The target was arsenate reductase from Alphaproteobacteria: MDNIKIYHNPKCSKSREALKLLNNKGLTIDIVLYMVNRLTYNDLKLILNKLNITPNELIRKNEKKYKELISIKNNPTDDDLINFMIDHPNLIQRPIVEIDGKIVVARPPEKILDLIKSNMSP

The starting nanobody, numbered sequentially along its chain, was: QVQLQESGGGLVQAGGSLRLSCAASGTTSGIIAMGWYRQAPGKERELVAGIILGDETIYADSVKSRFTISRDNAKNTVYLQMNSLKPEDTAVYYCAAKSVSSLTSYYWGQGTQVTVSS

A model of the two together, with the target as the first chain:
């Protein structure tokens, strides 16, 4: 089982920075290109559960597509937001990084280092 | 399994310097952090300095500017250069390593004594 996973968008500078931080000799990185191979509803539910956040906290609200969708459907439910992210994967905050079952939205990318640092206490 | 071997401890007068070394052996490919912890008698073990992914370094406030951590990747060895030593730096210094396989556990060295006399 891979111990490092990144949900990666190559067009995103923060996503590229995160991958660069993870690039270290001897480490195996499972790179998930979710813009090409769409995440399922169950994939997103699992990600949300591991992150311990709501769909409202995961979805990118500054995107034109998000503003369009909420203008059509006022007060979307959690299920609606998950479906928005399935249909429009650019709405998912990125990158998402998982190390040894610990998961973060690495925005800024330094949150990866913070995850490691926070686990360095005796 | 990862094994850590410290060296370089000893007795030194205040204001002096020591350089600690920690060589890692065994299955080292998954190491994502290495560093130094210290424990004085009657006190909790505390992080002194660490080096993690991206060559990012971490220092306890009490040792900043005086201590420098570095790494020799070819030898799987980390170093702690300790300058301007104070009696308060007296402790057993432990090398520690963390593998990607477990963020919650550490590999520990046996420890090396550093004693700073006034």
């Amino acid at each position: 089982m891979d111990n490092i996973k990144i949900y990666h968008n190559p067009k995103c500078s923060k996503s590229r920075e995160a991958l660069k931080l993870l690039n270290n000799k001897g480490l195996t990185i499972d790179i998930v290109l979710y813009m090409v191979n769409r995440l399922t509803y169950n994939d997103l539910k699992l990600i949300l559960n591991k992150l311990n956040i709501t769909p409202n906290e995961l979805i990118r609200k500054n995107e034109k597509k998000y503003k369009e969708l909420i203008s059509i459907k006022n007060n979307p439910t959690d299920d609606d937001l998950i479906n928005f992210m399935i249909d429009h994967p650019n709405l998912i905050q990125r990158p998402i990084v998982e190390i040894d079952g610990k998961i973060v939205v690495a925005r800024p990318p330094e949150k990866i280092l913070d995850l490691i640092k926070s686990n360095m206490s005796p | 399994q990862v094994q850590l071997q410290e060296s370089g401890g000893g007795l030194v007068q205040a204001g002096g310097s020591l350089r600690l070394s920690c060589a890692a052996s065994g299955t080292t490919s998954g190491i994502i952090a290495m560093g130094w912890y210290r424990q004085a008698p009657g006190k909790e073990r505390e992080l002194v300095a660490g080096i993690i992914l991206g060559d990012e370094t971490i220092y306890a406030d009490s040792v900043k500017s005086r201590f420098t951590i570095s790494r020799d990747n070819a030898k799987n060895t980390v170093y702690l250069q300790m300058n301007s030593l104070k009696p308060e730096d007296t402790a057993v210094y432990y090398c520690a390593a963390k593998s990607v396989s477990s963020l919650t556990s550490y590999y520990w060295g046996q420890g090396t004594q550093v004693t700073v006399s006034s």

All structures and binding outcomes here were computed, and none was measured experimentally.

Round 1 combined D55T and I58D in the binder's CDR2 loop. Asp55 had no stable contact, while Ile58 rested against target Lys117 and Met120. Against the starting design, the pair likely won on binding and became the working design. Thr55 made no stable contact either, and Asp58 kept only Lys117. Binder Leu53 and Glu56 reached target Leu21, and Leu53 traded packing against target Asn24 for a backbone hydrogen bond. Binder Ile52 left Met120, and Glu56 lost its salt bridge to Lys117. The loop may have settled more favorably, though neither replacement could be credited alone.

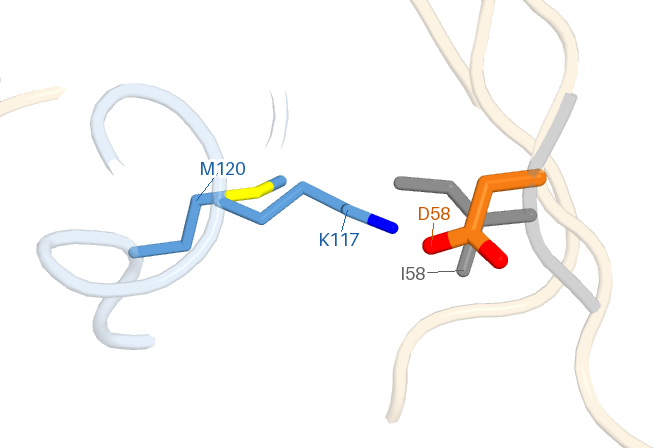
I58D beside target Lys117 and Met120, with the old side chain gray, the new one orange and target residues blue. Throughout, dashed lines are the polar contacts of just the one model drawn; only those that persist from model to model count as bonds in the text.

Round 2 introduced G54H in CDR2 and S101D in CDR3. Gly54 had grazed target Asn24, and Ser101 target Met1 and Asp100. With these replacements, the binder was expected to bind more loosely than the working design. His54 packed against Asn24, Asp101 stayed near Asp100, and binder Glu56 lost target Leu21. Repulsion between the two aspartates may have contributed.

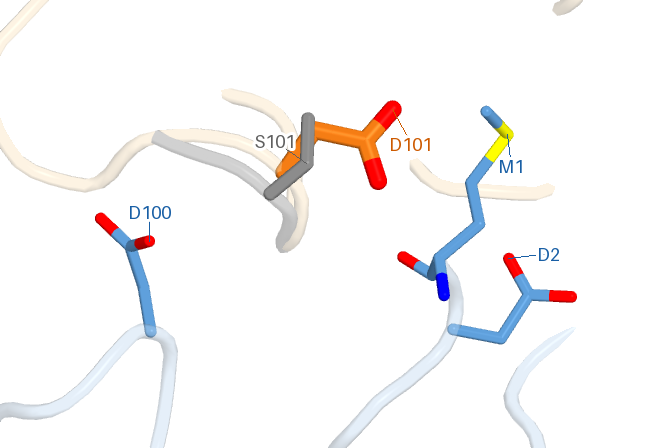
S101D near target Met1, Asp2 and Asp100.

Round 3 paired G30L in CDR1 with V100I in CDR3. Gly30 had brushed target Gly26 and Leu27, while Val100 lay against target Asp2 and Ile4. The pair was predicted to weaken binding. Leu30 packed against Leu27, and Ile100 kept only Ile4. Binder Lys98 gained a hydrogen bond to the target's Ser118 backbone, but binder Ile32 lost Leu27 and binder Leu103 lost target Asn119. The added bulk perhaps displaced useful neighbors.

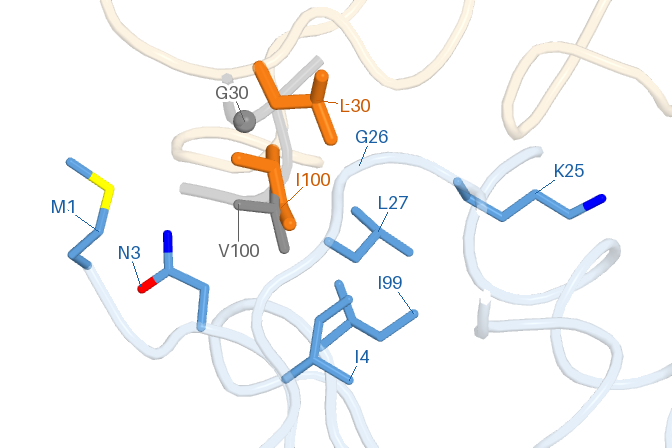
V100I and G30L with target Ile4, Gly26, Leu27 and Ile99.

Round 4 made S29T, L53R and Y106I, one in each CDR. Ser29 had skimmed target Gly26 and Leu27, Leu53 had contacted target Leu21, Ile116 and Asn24, and Tyr106 had covered target Met120 and Ser121. Against the working design, the set likely lost heavily on binding. The binder could not be placed reliably, so its new contacts were unknown. A charged arginine plausibly suited the hydrophobic Leu21 and Ile116 poorly.

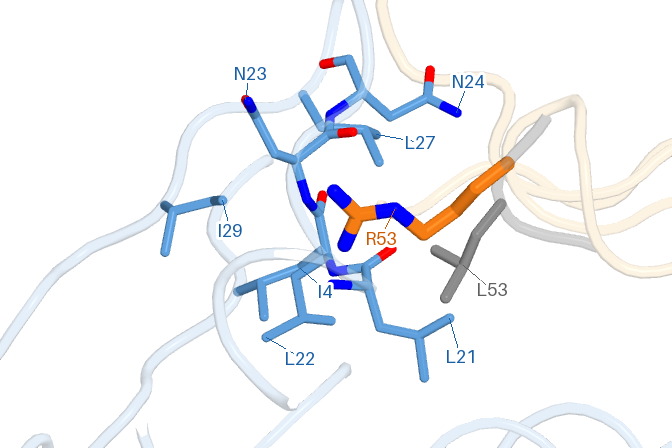
L53R laid onto the earlier pose, near target Leu21, Asn24 and Leu27.

Round 5 tested A33Y in CDR1, G54P in CDR2 and T104S in CDR3. The old contacts were all faint: Ala33 with target Ile116, Gly54 with target Asn24, and Thr104 with target Lys102 and Asn119. The resulting binder was modelled as binding less tightly. Tyr33 reached target Met120 and framework Arg45 reached target Pro122, while Pro54 and Ser104 remained peripheral. Binder Leu53 lost its hydrogen bond to Asn24, and binder Glu56 and Leu103 lost target Leu21 and Asn119, respectively. Proline may have constrained the backbone beside Leu53.

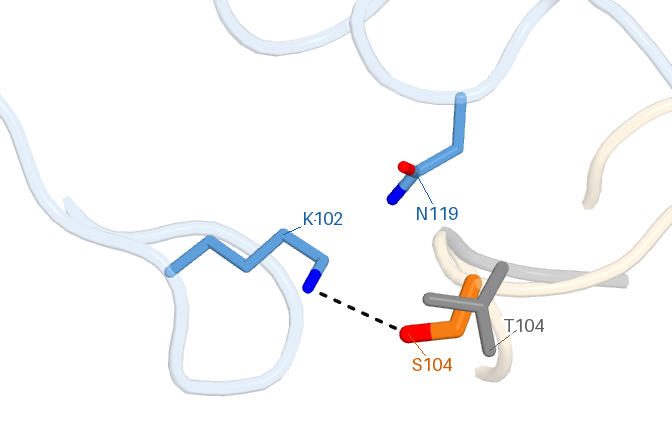
T104S beside target Lys102 and Asn119.

Round 6 combined I32F, E56W and K98S across the CDRs. Ile32 had touched target Leu27 and Ile116, and Glu56 target Leu21 and Leu113. Lys98 had lain along target Met120 and hydrogen-bonded to the Ile116 backbone. The set was predicted to weaken binding greatly, and no dependable structure emerged. The larger rings may have crowded the target's helices, while serine was probably too short to replace lysine's hydrogen bond.

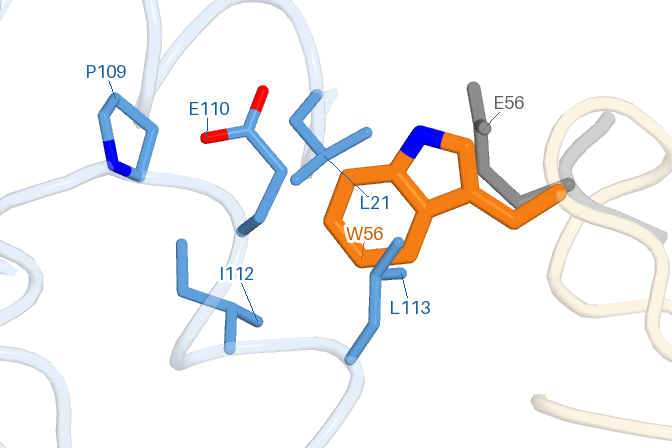
E56W laid onto the earlier pose, near target Leu21, Ile112 and Leu113.

Round 7 introduced G54A, E56Y and Y106F. Gly54 had bordered target Asn24, Glu56 had met target Leu21 and Leu113, and Tyr106 target Met120 and Ser121. The variant likely tied with the working design on binding and was not kept. Ala54 and Tyr56 retained the old partners, and Phe106 retained Met120. Binder Ile52 also reached Met120, and binder Val100 exchanged target Asp2 for Asn3. Largely preserved packing probably explained the tie.

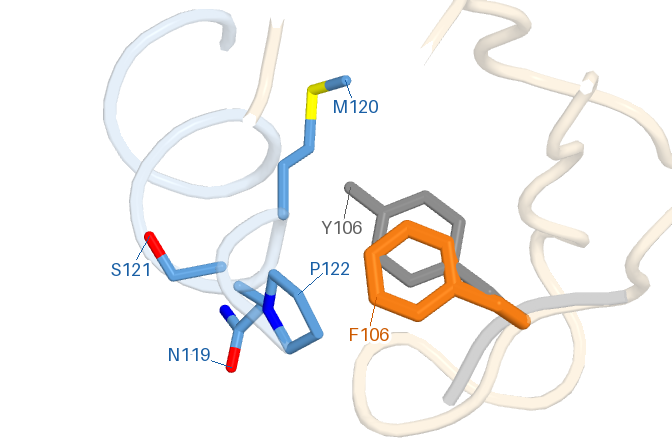
Y106F with target Asn119, Met120, Ser121 and Pro122.

Round 8 paired G30F with L53N. Gly30 had sat at the edge of target Gly26 and Leu27, and the Leu53 side chain against target Leu21 and Ile116. With both replacements, the binder was expected to bind far more loosely, and its position was uncertain. Polar asparagine was probably a poor match for that hydrophobic surface, although the bulk of Phe30 could also have mattered.

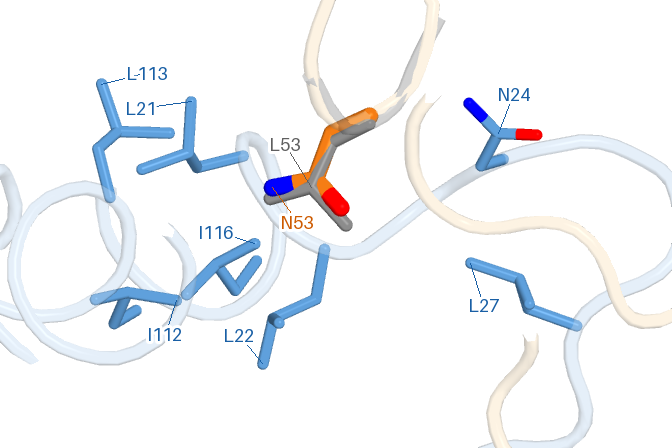
L53N laid onto the earlier pose, near target Leu21, Asn24 and Ile116.

Round 9 made S29R, L53F and L103H. Ser29 had lightly touched target Gly26 and Leu27, and Leu53 had bridged target Leu21 and Ile116. Leu103 in CDR3 had nestled among target Ile99, Asp100, Lys102 and Asn119, its backbone hydrogen-bonded to Asp100. The set was predicted to weaken binding sharply. No trustworthy contacts could be read, but rigid rings may have fitted poorly where the leucines had sat.

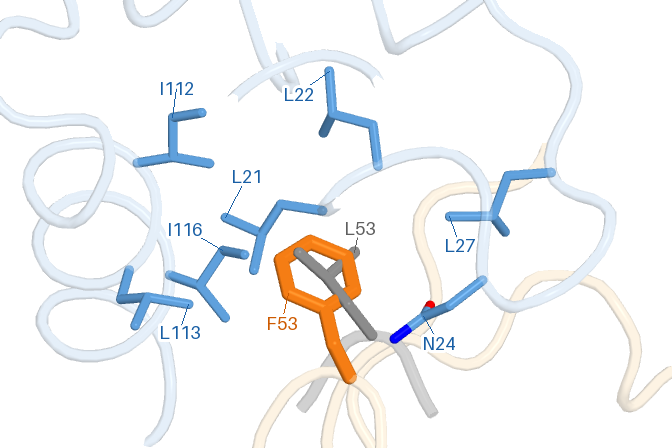
L53F among target Leu21, Leu27 and Ile116.

Round 10 tested G30S with I52T and D58S in CDR2. Gly30 had grazed target Gly26 and Leu27, Ile52 had lain across target Leu113, Ile116 and Lys117, and Asp58 had touched Lys117. Against the working design, the set likely lost by a wide margin, with no reliable binding arrangement. Smaller, more polar threonine may have covered that helix less well.

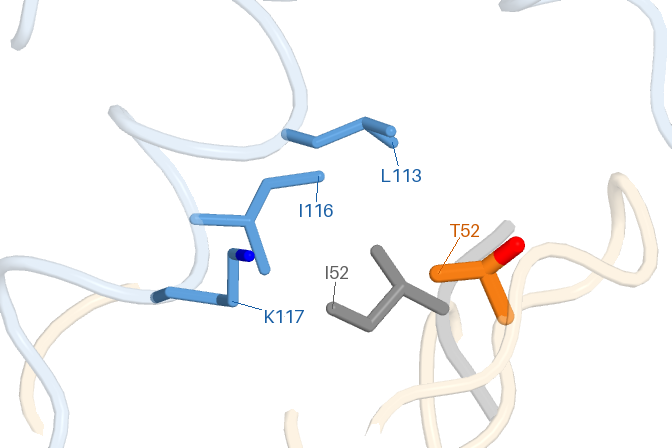
I52T laid onto the earlier pose, beside target Leu113, Ile116 and Lys117.

Round 11 combined V100R and L103H in CDR3. Val100 had contacted target Asp2 and Ile4, and Leu103 the site around target Ile99 and Lys102. The altered binder was modelled as binding much more weakly and could not be positioned with confidence. The loop plausibly depended on aliphatic packing at one or both positions.

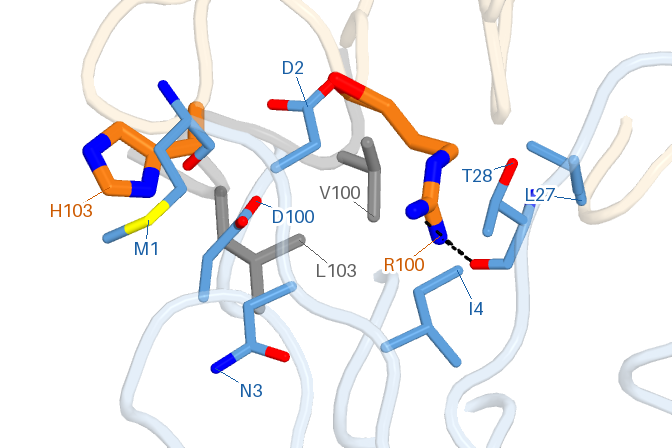
V100R and L103H with target Asp2, Ile4 and Asp100.

Round 12 introduced V100L, S101Y and L103N. Val100 and Leu103 had occupied those same sites, with Ser101 brushing target Met1 and Asp100. The set was predicted to weaken binding severely, leaving the new contacts unresolved. Loss of Leu103, shared with rounds 9 and 11, was a plausible cause but was not isolated.

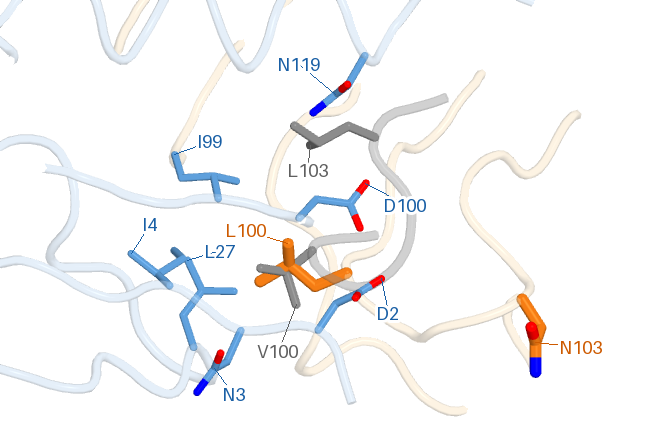
V100L and L103N with target Ile4, Ile99, Asp100 and Asn119.

Round 13 paired L53V with S101H. Leu53 had engaged target Leu21, Ile116 and Asn24, whereas Ser101 had only skimmed target Met1 and Asp100. Against the working design, the pair likely lost on binding. Val53 exchanged the old contacts for target Leu22. His101 met target Asp2, which binder Val100 left for target Ile99. Valine, though hydrophobic, was perhaps too short to span leucine's site.

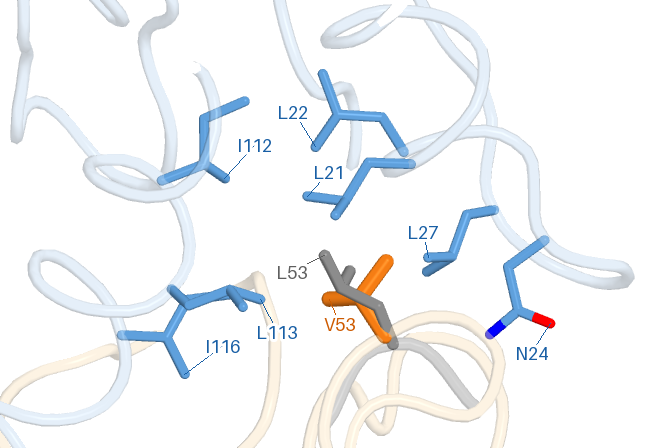
L53V near target Leu21, Leu22, Asn24 and Ile116.

Round 14 made S29Y, L53H and Y106I. Ser29 had bordered target Gly26 and Leu27, Leu53 had rested on target Leu21 and Ile116, and Tyr106 on target Met120 and Ser121. With these replacements, much looser binding was expected, and no credible complex formed in the prediction. As in round 4, removing both the leucine and the aromatic ring may have undermined separate anchors.

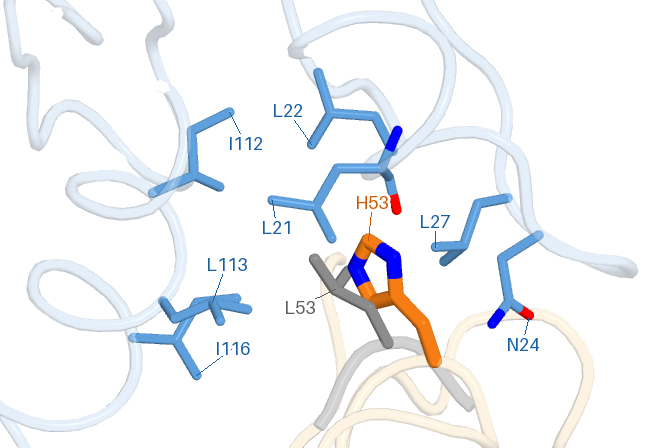
L53H laid onto the earlier pose, near target Leu21, Asn24 and Ile116.

Round 15 tested I32Y, L53V and Y106V. Ile32 and Leu53 had shared target Ile116 and touched target Leu27 and Leu21, respectively, while Tyr106 had covered target Met120 and Ser121. The set was predicted to weaken binding greatly, with no dependable placement. Since the L53V variant of round 13 had suffered less, crowding at position 32 or lost coverage at 106 probably added to the cost.

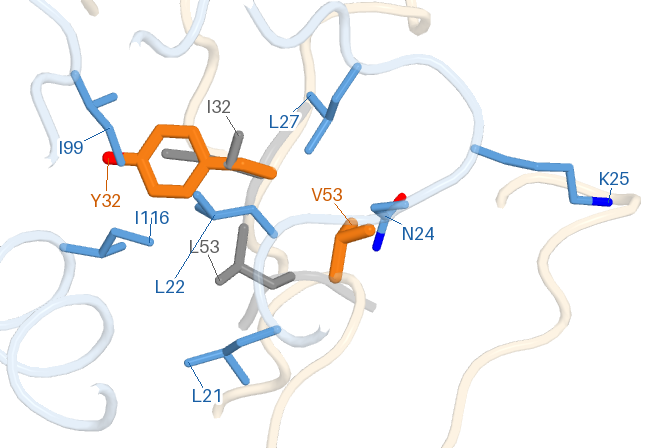
L53V and I32Y laid onto the earlier pose, with target Leu21, Leu27 and Ile116.

Round 16 combined G30Q and T104Y. Gly30 had made glancing contact with target Gly26 and Leu27, as had Thr104 with target Lys102 and Asn119. Against the working design, the pair likely lost on binding. Gln30 found no stable partner, Tyr104 packed against Lys102, and framework Arg45 reached target Pro122. These contacts did not explain the decline.

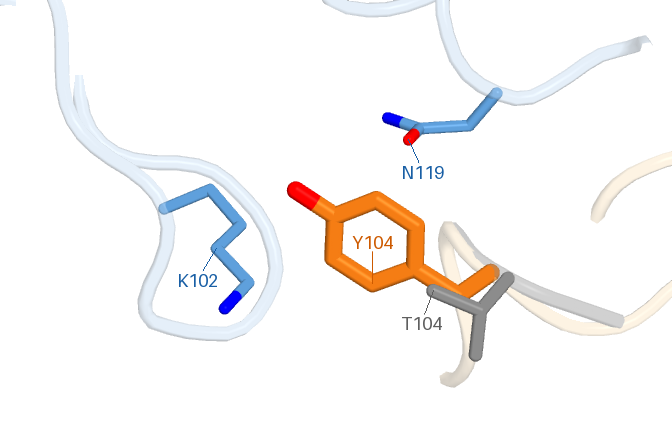
T104Y beside target Lys102 and Asn119.

Round 17 introduced A33F, D58I and Y106F. Ala33 had scarcely reached target Ile116, Asp58 had touched target Lys117, and Tyr106 target Met120 and Ser121. With these replacements, the binder was predicted to bind far more tightly, and it became the working design. Phe33 and Phe106 both packed against Met120, and Phe106 also met target Pro122. The restored Ile58 kept Lys117, and binder Ser29 settled against target Gly26. Aromatic rings pack well against methionine and proline, which may explain the gain. No replacement was isolated, however, and Tyr33 and Phe106 had each appeared earlier in variants that did not improve.

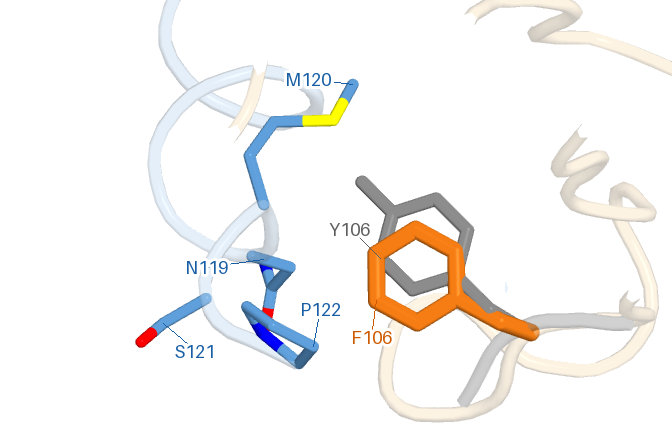
Y106F with target Asn119, Met120, Ser121 and Pro122.

The round 17 design was the best overall and was predicted to bind far better than the start, from which it differed by A33F, D55T and Y106F: QVQLQESGGGLVQAGGSLRLSCAASGTTSGIIFMGWYRQAPGKERELVAGIILGTETIYADSVKSRFTISRDNAKNTVYLQMNSLKPEDTAVYYCAAKSVSSLTSFYWGQGTQVTVSS

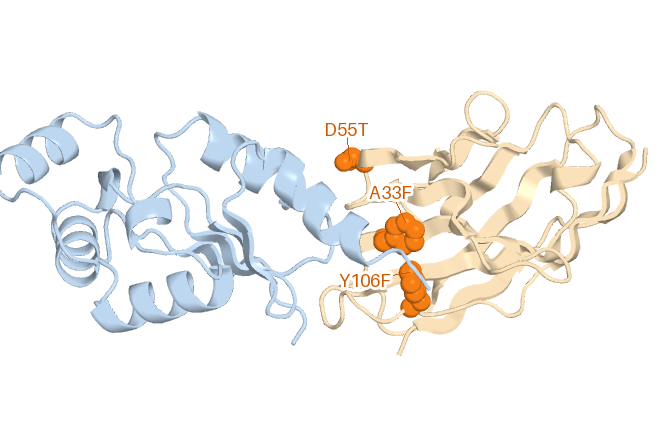
The final complex, with the target pale blue, the binder pale orange and side chains that differ from the start as orange spheres.

The predictions favored a largely hydrophobic interface with closely fitted side chains. Aliphatic binder residues Ile32, Ile52 and Leu53 surrounded target Ile116, with binder Ile58 alongside on target Lys117. In CDR3, compact Val100 suited target Ile4, and Leu103 suited the site between target Ile99 and Asn119. At the target's Met120 and Pro122, the best design offered an aromatic cluster of Phe33, Phe106 and framework Tyr37 and Trp108. Hydrogen bonds supplemented this packing, from the binder backbone at Ser29, Leu53 and Leu103, and from binder Tyr37 and Lys98 to the target backbone.

The predictions disfavored every variant that replaced binder Leu53, Val100 or Leu103. They also disfavored those with rings at position 32, threonine at 52, serine at 98 or aliphatic residues at 106, and enlarging peripheral positions 30, 54, 101 and 104 brought no predicted benefit. Because replacements always came in groups, these preferences remained inferences about individual positions.